# Fitting a nanobody to a MarR-type protein

How can a binder cover greasy side chains while satisfying the hydroxyls, charges and backbone groups scattered among them? This mostly helical site on an HTH marR-type domain-containing protein from Actinomycetes poses that problem. All structures and binding outcomes here are computed, not measured.

Target: MSPQEELAEDFAQHYVRLGMTTTAARVLGHLLVEPSGRADAPSLAAALGVAKSSMSVALATLETLGLVVRSRPPRERRDSYALGDDAFEKAFASKLPALSSFAALADRGLELAEPDSSSAQRLERMRAFYAFMLREFPKLLDQWQRESVGGQT

Starting nanobody: QVQLVETGGGLVQAGGSLRLSCAASGNTSGIFILGWYRQAPGKQRELVAAITNDGRTFYADSVQGRFTISRDNAKNAVYLQMNSLTPEDTAVYFCNAEADDGLTLFGVYQYWGQGTQVTVSS

Folding the sequences together gives this model.
């Protein structure tokens, strides 16, 4: 296995640990190490040893998550896939509703918890943490975007 | 959580047609792909067809041109129209949904129905 293939698989295993399906994770790993940064679905299916239809589903998943951008360059017969310019920012931003859901669960838990219990203290800290994250995380993503655009020395 | 319930399976003669239906219930707003898989005795479960929220469809080569997947977003339902059936199409057919799990950074849940038997007699 080449060093590039090993690196792609190492990326893929990290994405799997973060909850991504195996095929989607391997597509991301492949695109990260591909010198052109692009591939079509038949080339990806061949490289990863998966059926054409399974590759199409994996690419649709990645496109929906905002991680991969599909395009059809002029004079090309097939769609081309690449990592989106802000794929990682989009992945983090897509989880903001989950932070709201956990904050709501902490509120429900506090209604049931015995006052001044260890459970109540943990739930209060959980609620405070998720409220802070909901307020601050969008600001951090905006700051990153500005710094990335202006990040020339 | 998403629950998937399949209907429409049964016995049909070769050359015949059958329509499978799958109703999704629960927190369906995170679903971005609905699909059908099948598993014949002694074989691995395989993708048959899938449809995205924006209407793109994908088919296994073995069913291309004979099967049509469709969805009704208002009813949270997905359908598989199966035409020109052969005995090789005999399998348990499972409805599948891919959804954002809401819990992990890149997580995608897959939800499965209980399956419906399709038997094609010669």
């Amino acid at each position: 296995m080449s060093p590039q293939e090993e690196l792609a698989e190492d990326f893929a295993q990290h994405y799997v640990r973060l909850g991504m399906t195996t095929t989607a994770a391997r597509v991301l790993g492949h695109l990260l190490v591909e010198p052109s940064g692009r591939a079509d679905a038949p080339s990806l299916a061949a490289a990863l040893g998966v059926a054409k239809s399974s590759m199409s589903v994996a690419l649709a998943t990645l496109e929906t998550l905002g991680l991969v951008v599909r395009s059809r360059p002029p004079r090309e017969r097939r769609d081309s896939y690449a990592l989106g310019d802000d794929a990682f920012e989009k992945a983090f931003a897509s989880k903001l509703p989950a932070l709201s859901s956990f904050a709501a669960l902490a509120d429900r838990g506090l209604e049931l918890a015995e006052p001044d219990s260890s459970s109540a203290q943990r739930l209060e800290r959980m609620r405070a943490f998720y409220a802070f994250m909901l307020r601050e995380f969008p600001k951090l993503l905006d700051q990153w975007q500005r710094e990335s655009v202006g990040g020339q020395t | 959580q998403v629950q998937l319930v399949e209907t429409g399976g049964g016995l049909v003669q070769a050359g015949g047609s059958l329509r499978l239906s799958c109703a999704a219930s629960g927190n369906t707003s995170g679903i971005f792909i609905l699909g059908w898989y099948r598993q014949a005795p002694g074989k691995q479960r395989e993708l048959v067809a899938a449809i995205t929220n924006d209407g793109r469809t994908f088919y296994a080569d073995s069913v291309q041109g004979r099967f049509t997947i469709s969805r009704d977003n208002a009813k949270n339902a997905v359908y598989l129209q199966m035409n020109s059936l052969t005995p090789e199409d005999t399998a348990v057919y499972f409805c599948n949904a891919e959804a954002d799990d809401g819990l992990t950074l890149f997580g995608v849940y897959q939800y499965w129905g209980q399956g419906t038997q399709v038997t094609v007699s010669s």

Numbering is sequential along each chain, not an antibody scheme. Every change is made in the binder, and each mutant is compared with its parent, the best design so far.

## A to G at position 50, F to Y at 58

Q: A50 grazes target V57, and F58 rests on target S56 and A60. Do these changes improve recognition?

A: No, predicted recognition worsens. Y58 keeps both contacts, while G50 has no stable partner. Losing the methyl may loosen packing.

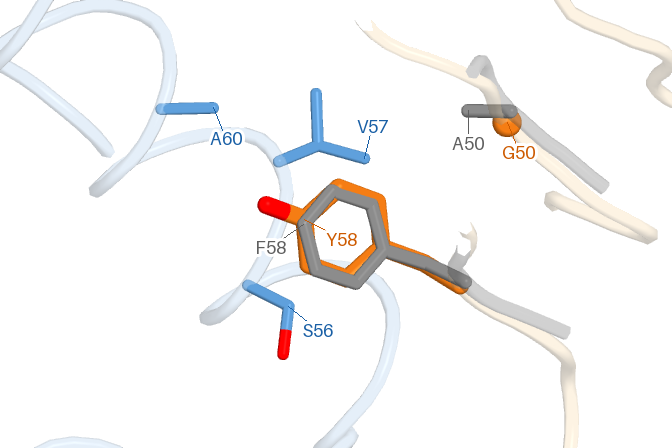
Changes at 50 and 58 near target S56, V57 and A60, with old side chains gray, new ones orange and target residues blue. Each close-up shows one of several predicted models, with close polar atoms joined by dashes; the text follows the consensus of the predictions, so the two can differ.

## D to E at position 100, G to A at 107

Q: D100 forms a salt bridge with target K95, and G107 skims target L18, G19, M20 and K95. Stronger binder, weaker binder or no change?

A: Predicted stronger, and this becomes the parent. E100 only brushes target L65, but A107 settles against target G19. Its methyl may add packing and steady the CDR3 loop.

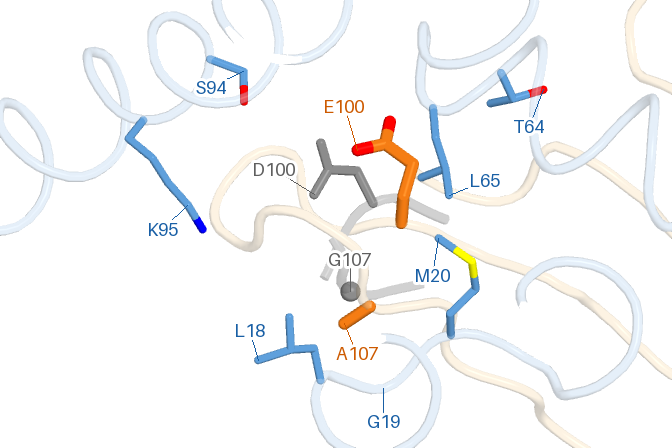
Changes at 100 and 107 near target G19, L65 and K95.

## Y to F at position 59, F to I at 106

Q: Y59 grazes target S53, and F106 nestles among target Y15, L18, M20 and L67. Would these changes make the binder better?

A: Probably not; it is predicted to be worse. F59 still grazes S53. I106 gains target A91 and S94 but loses Y15, and binder L105 leaves target F92. This hydrophobic patch may prefer a broad ring.

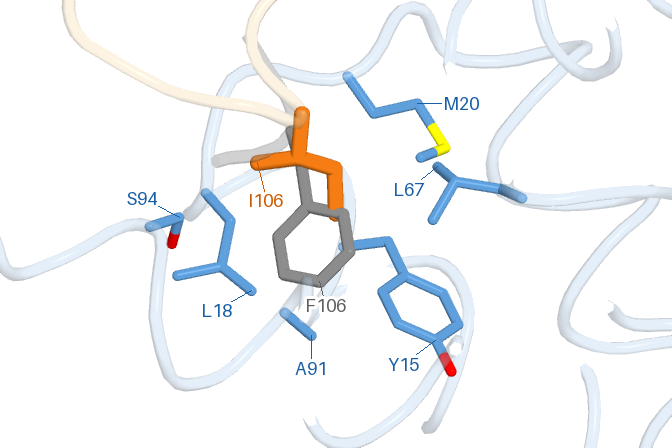
F to I at 106 near target Y15, L18 and L67, with the old binder overlaid on the new pose.

## F to D at position 58, E to I at 100

Q: F58 covers target S56, V57 and A60, and E100 brushes target L65. Does this mutant recognize the target better?

A: No, predicted recognition is far worse, and no reliable pose emerges. A carboxylate probably suits the valine and alanine surface poorly, though I100 may contribute.

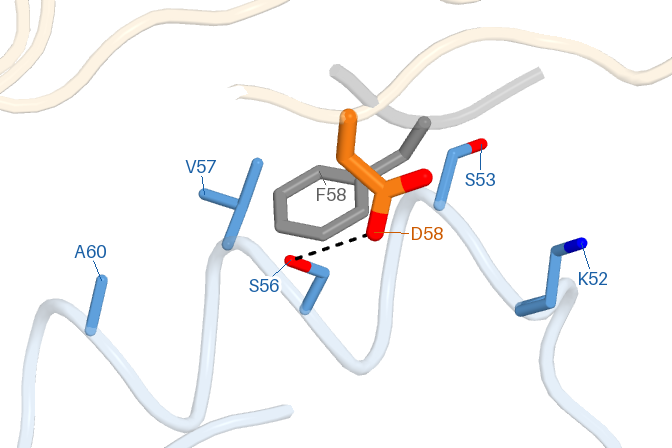
F to D at 58, with target S56, V57 and A60.

## I to R at position 33, L to T at 105

Q: I33 lightly touches target V57, A60 and T61, and L105 lies against target F92 and K95. Stronger, weaker or unchanged?

A: Much weaker by prediction, with no dependable pose. Both changes put polar groups where hydrocarbon meets the target, which may make burial costly.

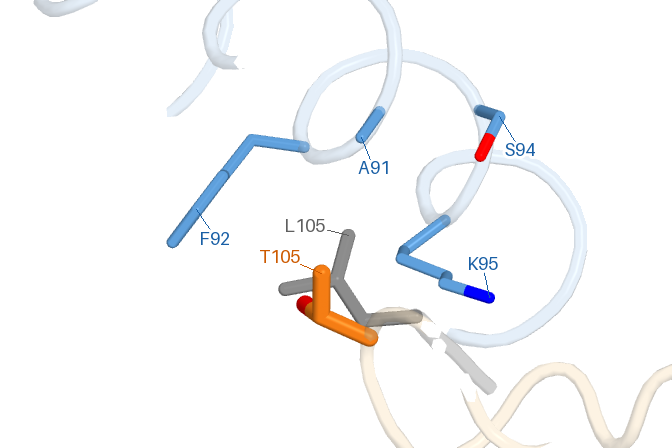
L to T at 105, with target F92 and K95.

## L to K at position 105, F to M at 106

Q: L105 contacts target F92 and K95, and F106 contacts target Y15, L18, M20 and L67. Would this pair help?

A: Probably not; modelled binding is far worse. K105 merely skims target L65 and S94, and M106 keeps only Y15 and L18. Lost hydrophobic packing and a positive charge near target K95 are plausible causes.

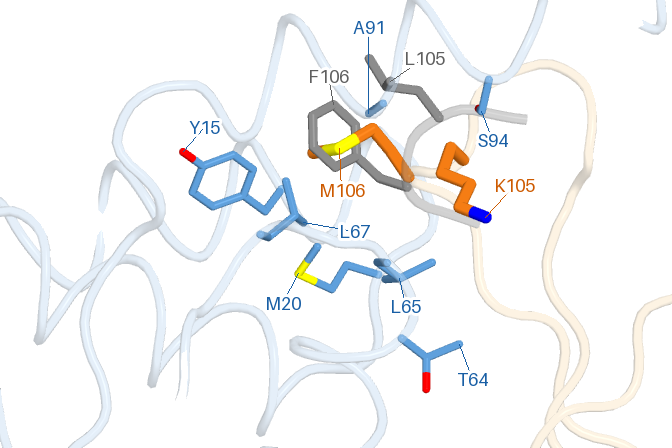
Changes at 105 and 106 near target Y15, L65 and S94.

## D to N at position 101, G to E at 102, L to P at 105

Q: D101 and G102 have no stable contacts, while L105 meets target F92 and K95. Do these changes improve recognition?

A: Yes, predicted recognition improves, and all three carry forward. The N101 backbone hydrogen-bonds to target K95, and E102 grazes target K95 and A98. P105 keeps leucine's partners and adds target A91, while F106 gains target A91 and F92. Proline may hold the loop in a shape that seats the neighboring ring, though its effect is not isolated.

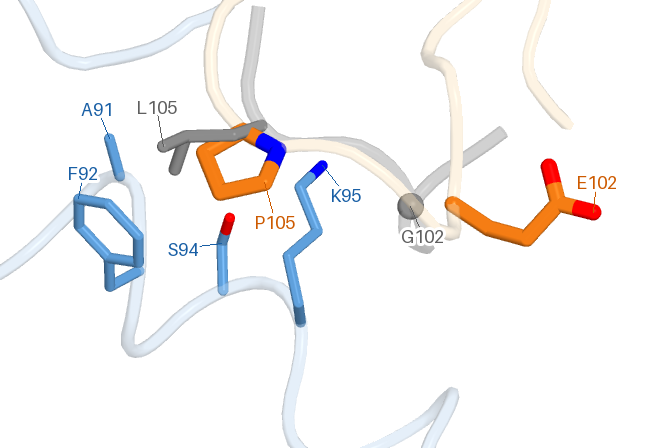
Changes at 102 and 105 near target A91, F92 and K95.

## F to A at position 32, E to D at 102, F to D at 106

Q: F32 rests on target T61 and T64, E102 grazes target K95 and A98, and F106 occupies the hydrophobic patch. Stronger, weaker or unchanged?

A: Predicted far weaker, without a credible pose. Burying aspartate at 106 is probably expensive, and removing the F32 ring may add to the cost.

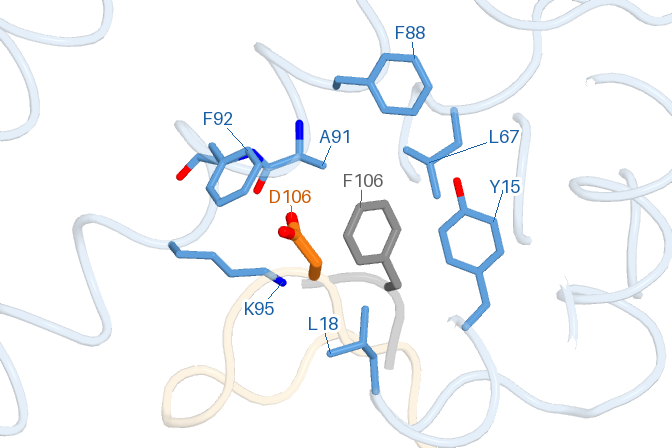
F to D at 106, with target Y15, L67, F88 and F92.

## Y to R at position 59, E to T at 100, L to I at 103

Q: Y59 grazes target S53, E100 now leans on target T64, and L103 skims target K95, A98 and F102. Would this mutant be better?

A: Probably not; the prediction is worse. R59 still grazes S53, T100 only brushes T64, and I103 skims just F102. Binder I33 also leaves target A60. Several small packing losses may add up.

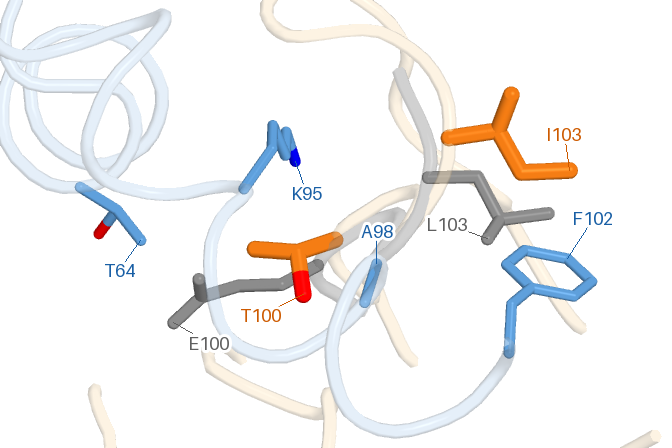
Changes at 100 and 103 near target T64 and F102.

## T to N at position 52, N to G at 101

Q: T52 brushes target A60, and the N101 backbone bonds to target K95. Does recognition improve?

A: No, computed recognition worsens sharply. G101 keeps the bond, N52 and binder I33 lose target A60, and binder V108 regains target T21. These shifts hardly explain so large a drop; glycine may make the loop too flexible.

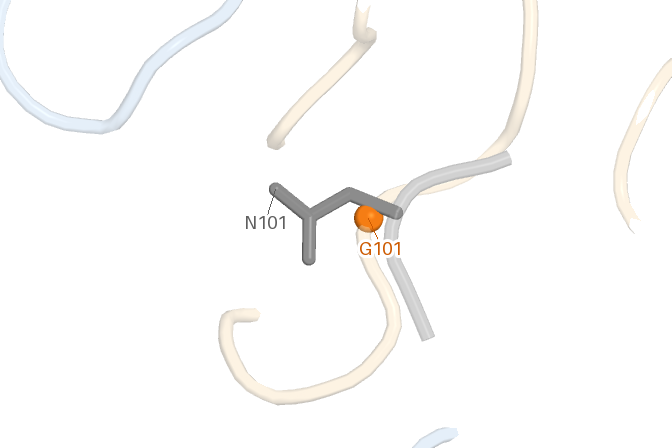
N to G at 101, with no target residue close enough to draw.

## F to Y at position 58, L to V at 103

Q: F58 covers target S56, V57 and A60, and L103 skims target K95, A98 and F102. Stronger, weaker or unchanged?

A: Predicted binding is about the same, so the parent stays. Y58 retains only S56, while V103 presses against F102. Both seem tolerated, or their effects cancel. This hints that G50 is the costlier change in the first mutant.

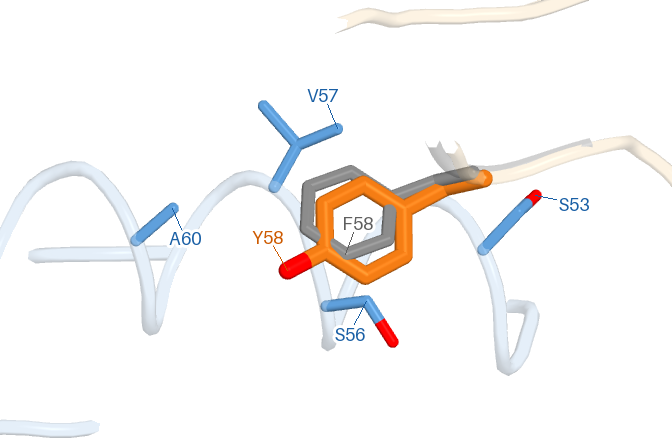
F to Y at 58 near target S56, V57 and A60.

## R to S at position 56, E to N at 102, V to L at 108

Q: R56 pairs with target E63, and E102 grazes target K95 and A98. V108 touches target L65 and bonds backbone to backbone with target G19. Would these changes help?

A: Probably not; the prediction is far worse, with no trustworthy pose. Serine cannot form the salt bridge, and the larger leucine might disturb the backbone pairing.

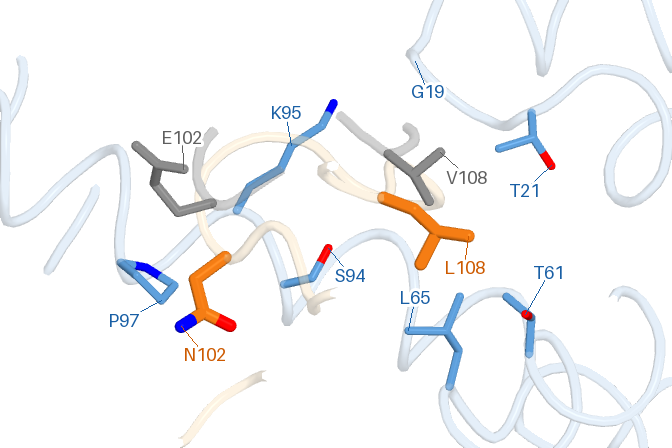
Changes at 102 and 108, with target G19, L65 and K95.

## I to V at position 33, R to G at 56

Q: I33 rests on target A60, and R56 bridges to target E63 near the like-charged target R70. Is recognition improved?

A: No, predicted recognition worsens. V33 only grazes target V57, G56 has no stable partner, and binder F58 loses V57. The salt bridge may be worth more than relief from repulsion, though packing changes too.

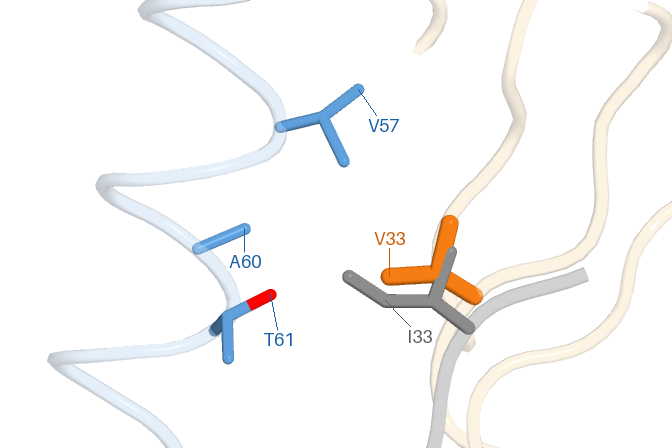
I to V at 33 near target V57, A60 and T61.

## E to D at position 100, T to N at 104, P to L at 105

Q: E100 leans on target T64, T104 brushes target L18 and K95, and P105 meets target A91, F92 and K95. Stronger, weaker or unchanged?

A: Predicted weaker. D100 bridges to K95 and N104 hydrogen-bonds to the L18 backbone, but L105 loses A91. Binder F106 leaves A91 and F92, and binder V108 loses its bond to target G19. This fits the idea that proline organizes the loop.

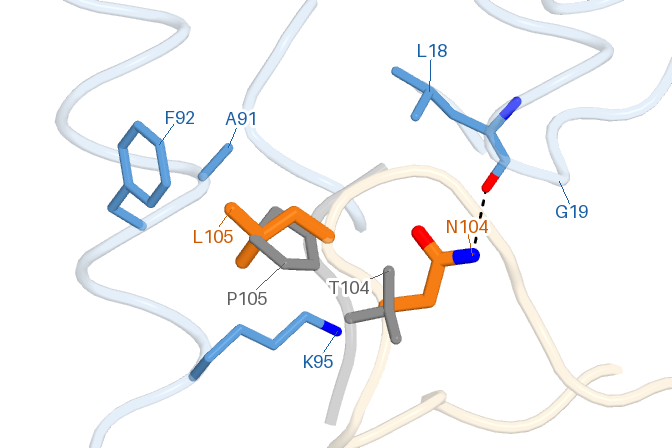
Changes at 104 and 105 near target L18, A91 and F92.

## T to Y at position 52, R to K at 56, F to W at 58

Q: T52 brushes target A60, R56 pairs with target E63, and F58 covers target S56, V57 and A60. Would this make a better binder?

A: Probably not; modelled binding is worse. Y52 hydrogen-bonds to S56 and covers A60, which binder I33 loses. W58 sits on target S53 and S56. K56 lacks the salt bridge yet stays near target R70, possibly leaving repulsion uncompensated.

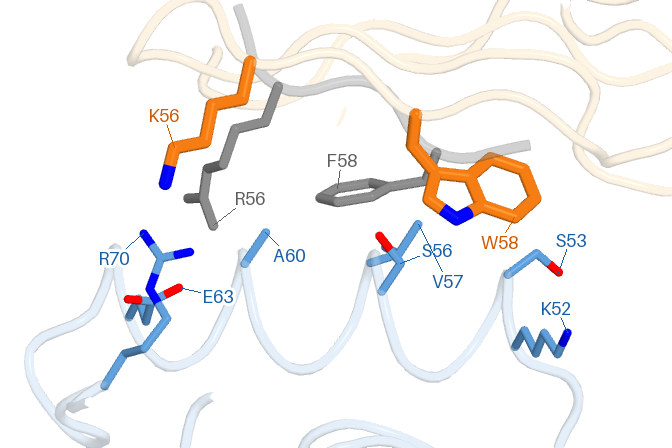
Changes at 56 and 58 near target S53, S56, E63 and R70.

## F to S at position 32, F to Q at 58, E to H at 98

Q: F32 lies on target T61 and T64, F58 covers target S56, V57 and A60, and E98 hydrogen-bonds to target T61. Does recognition improve?

A: No, predicted recognition falls steeply. S32 keeps only T64, Q58 touches and hydrogen-bonds to S56, and H98 still bonds to T61. Polar contacts apparently cannot replace two rings lying along this helix.

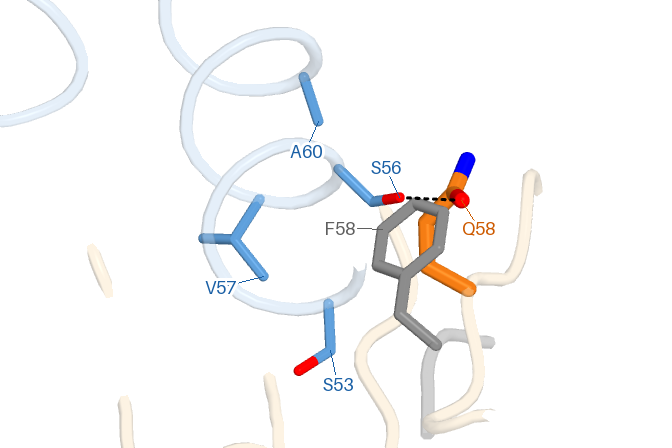
F to Q at 58 near target S56, V57 and A60.

## I to F at position 33, L to V at 103, T to S at 104

Q: I33 rests on target A60, L103 skims target K95, A98 and F102, and T104 brushes target L18 and K95. Stronger, weaker or unchanged?

A: Far weaker by prediction. F33 moves onto target V57, V103 meets F102, and S104 keeps threonine's light contacts. Binder E100, F106 and Q110 each lose a contact. Since V103 seems tolerated earlier, the bulky F33 is a reasonable suspect.

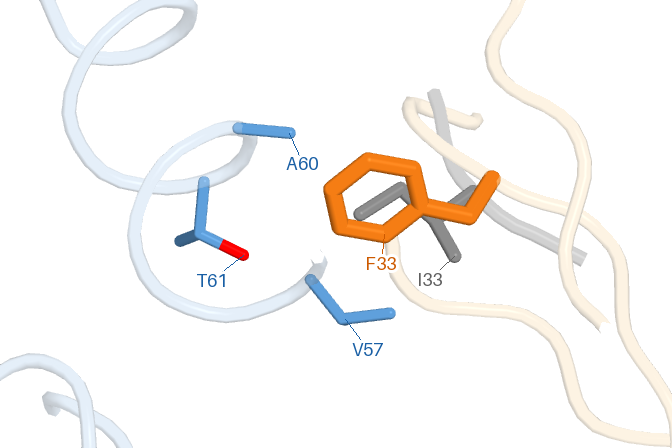
I to F at 33 near target V57, A60 and T61.

## N to D at position 53, T to N at 104, Y to E at 109

Q: N53 and Y109 have no stable contacts, and T104 brushes target L18 and K95. Would these changes make the binder better?

A: Probably, yes; predicted binding improves, and all three are kept. N104 hydrogen-bonds to the L18 backbone, while D53 and E109 have no stable partners. Binder V108 trades target L65 for T21, and binder I33 leaves target A60. The new bond may help here, with P105 in place, although it also forms in the poorer mutant carrying L105. Contacts cannot explain any contribution from the added acids.

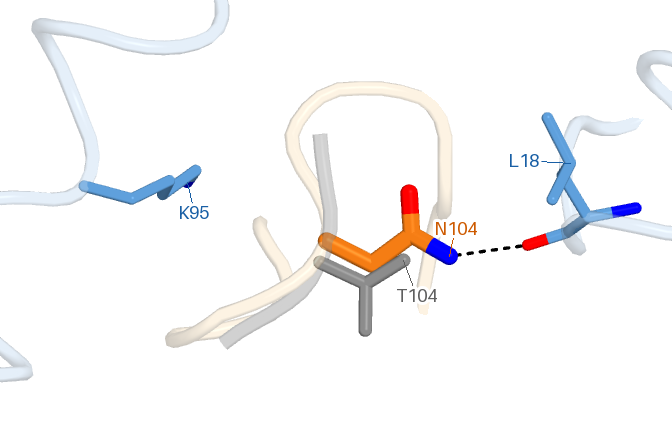
T to N at 104 near target L18 and K95.

## What this target wants

The best design carries D53, E100, N101, E102, N104, P105, A107 and E109. It is predicted to bind far better than the start, with a confidently modelled interface.

Final nanobody: QVQLVETGGGLVQAGGSLRLSCAASGNTSGIFILGWYRQAPGKQRELVAAITDDGRTFYADSVQGRFTISRDNAKNAVYLQMNSLTPEDTAVYFCNAEAENELNPFAVEQYWGQGTQVTVSS

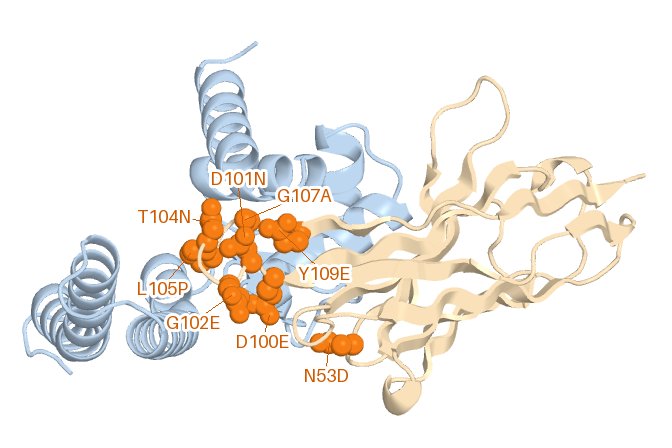
The final complex, with the target pale blue, the binder pale orange and changed side chains as orange spheres.

The predictions favor two areas of hydrophobic packing. In CDR3, aromatic F106 sits among target Y15, L18, M20, L67, F88, A91 and F92, flanked by rigid P105 and small A107. Along the helix spanning target S56 to T64, they favor rings at binder positions 32 and 58.

Around these, they favor well-placed polar groups. Binder R56 and E100 form salt bridges with target E63 and K95, while binder E98 and N104 hydrogen-bond to target T61 and the L18 backbone. The backbones of binder N101 and V108 bond to target K95 and G19.

They disfavor small or nonaromatic replacements at binder positions 32, 58 and 106, polar side chains at 105, extra bulk at 33, glycine at 50 or 101, and loss of arginine at 56. Because every mutant combines changes, each of these preferences remains an inference.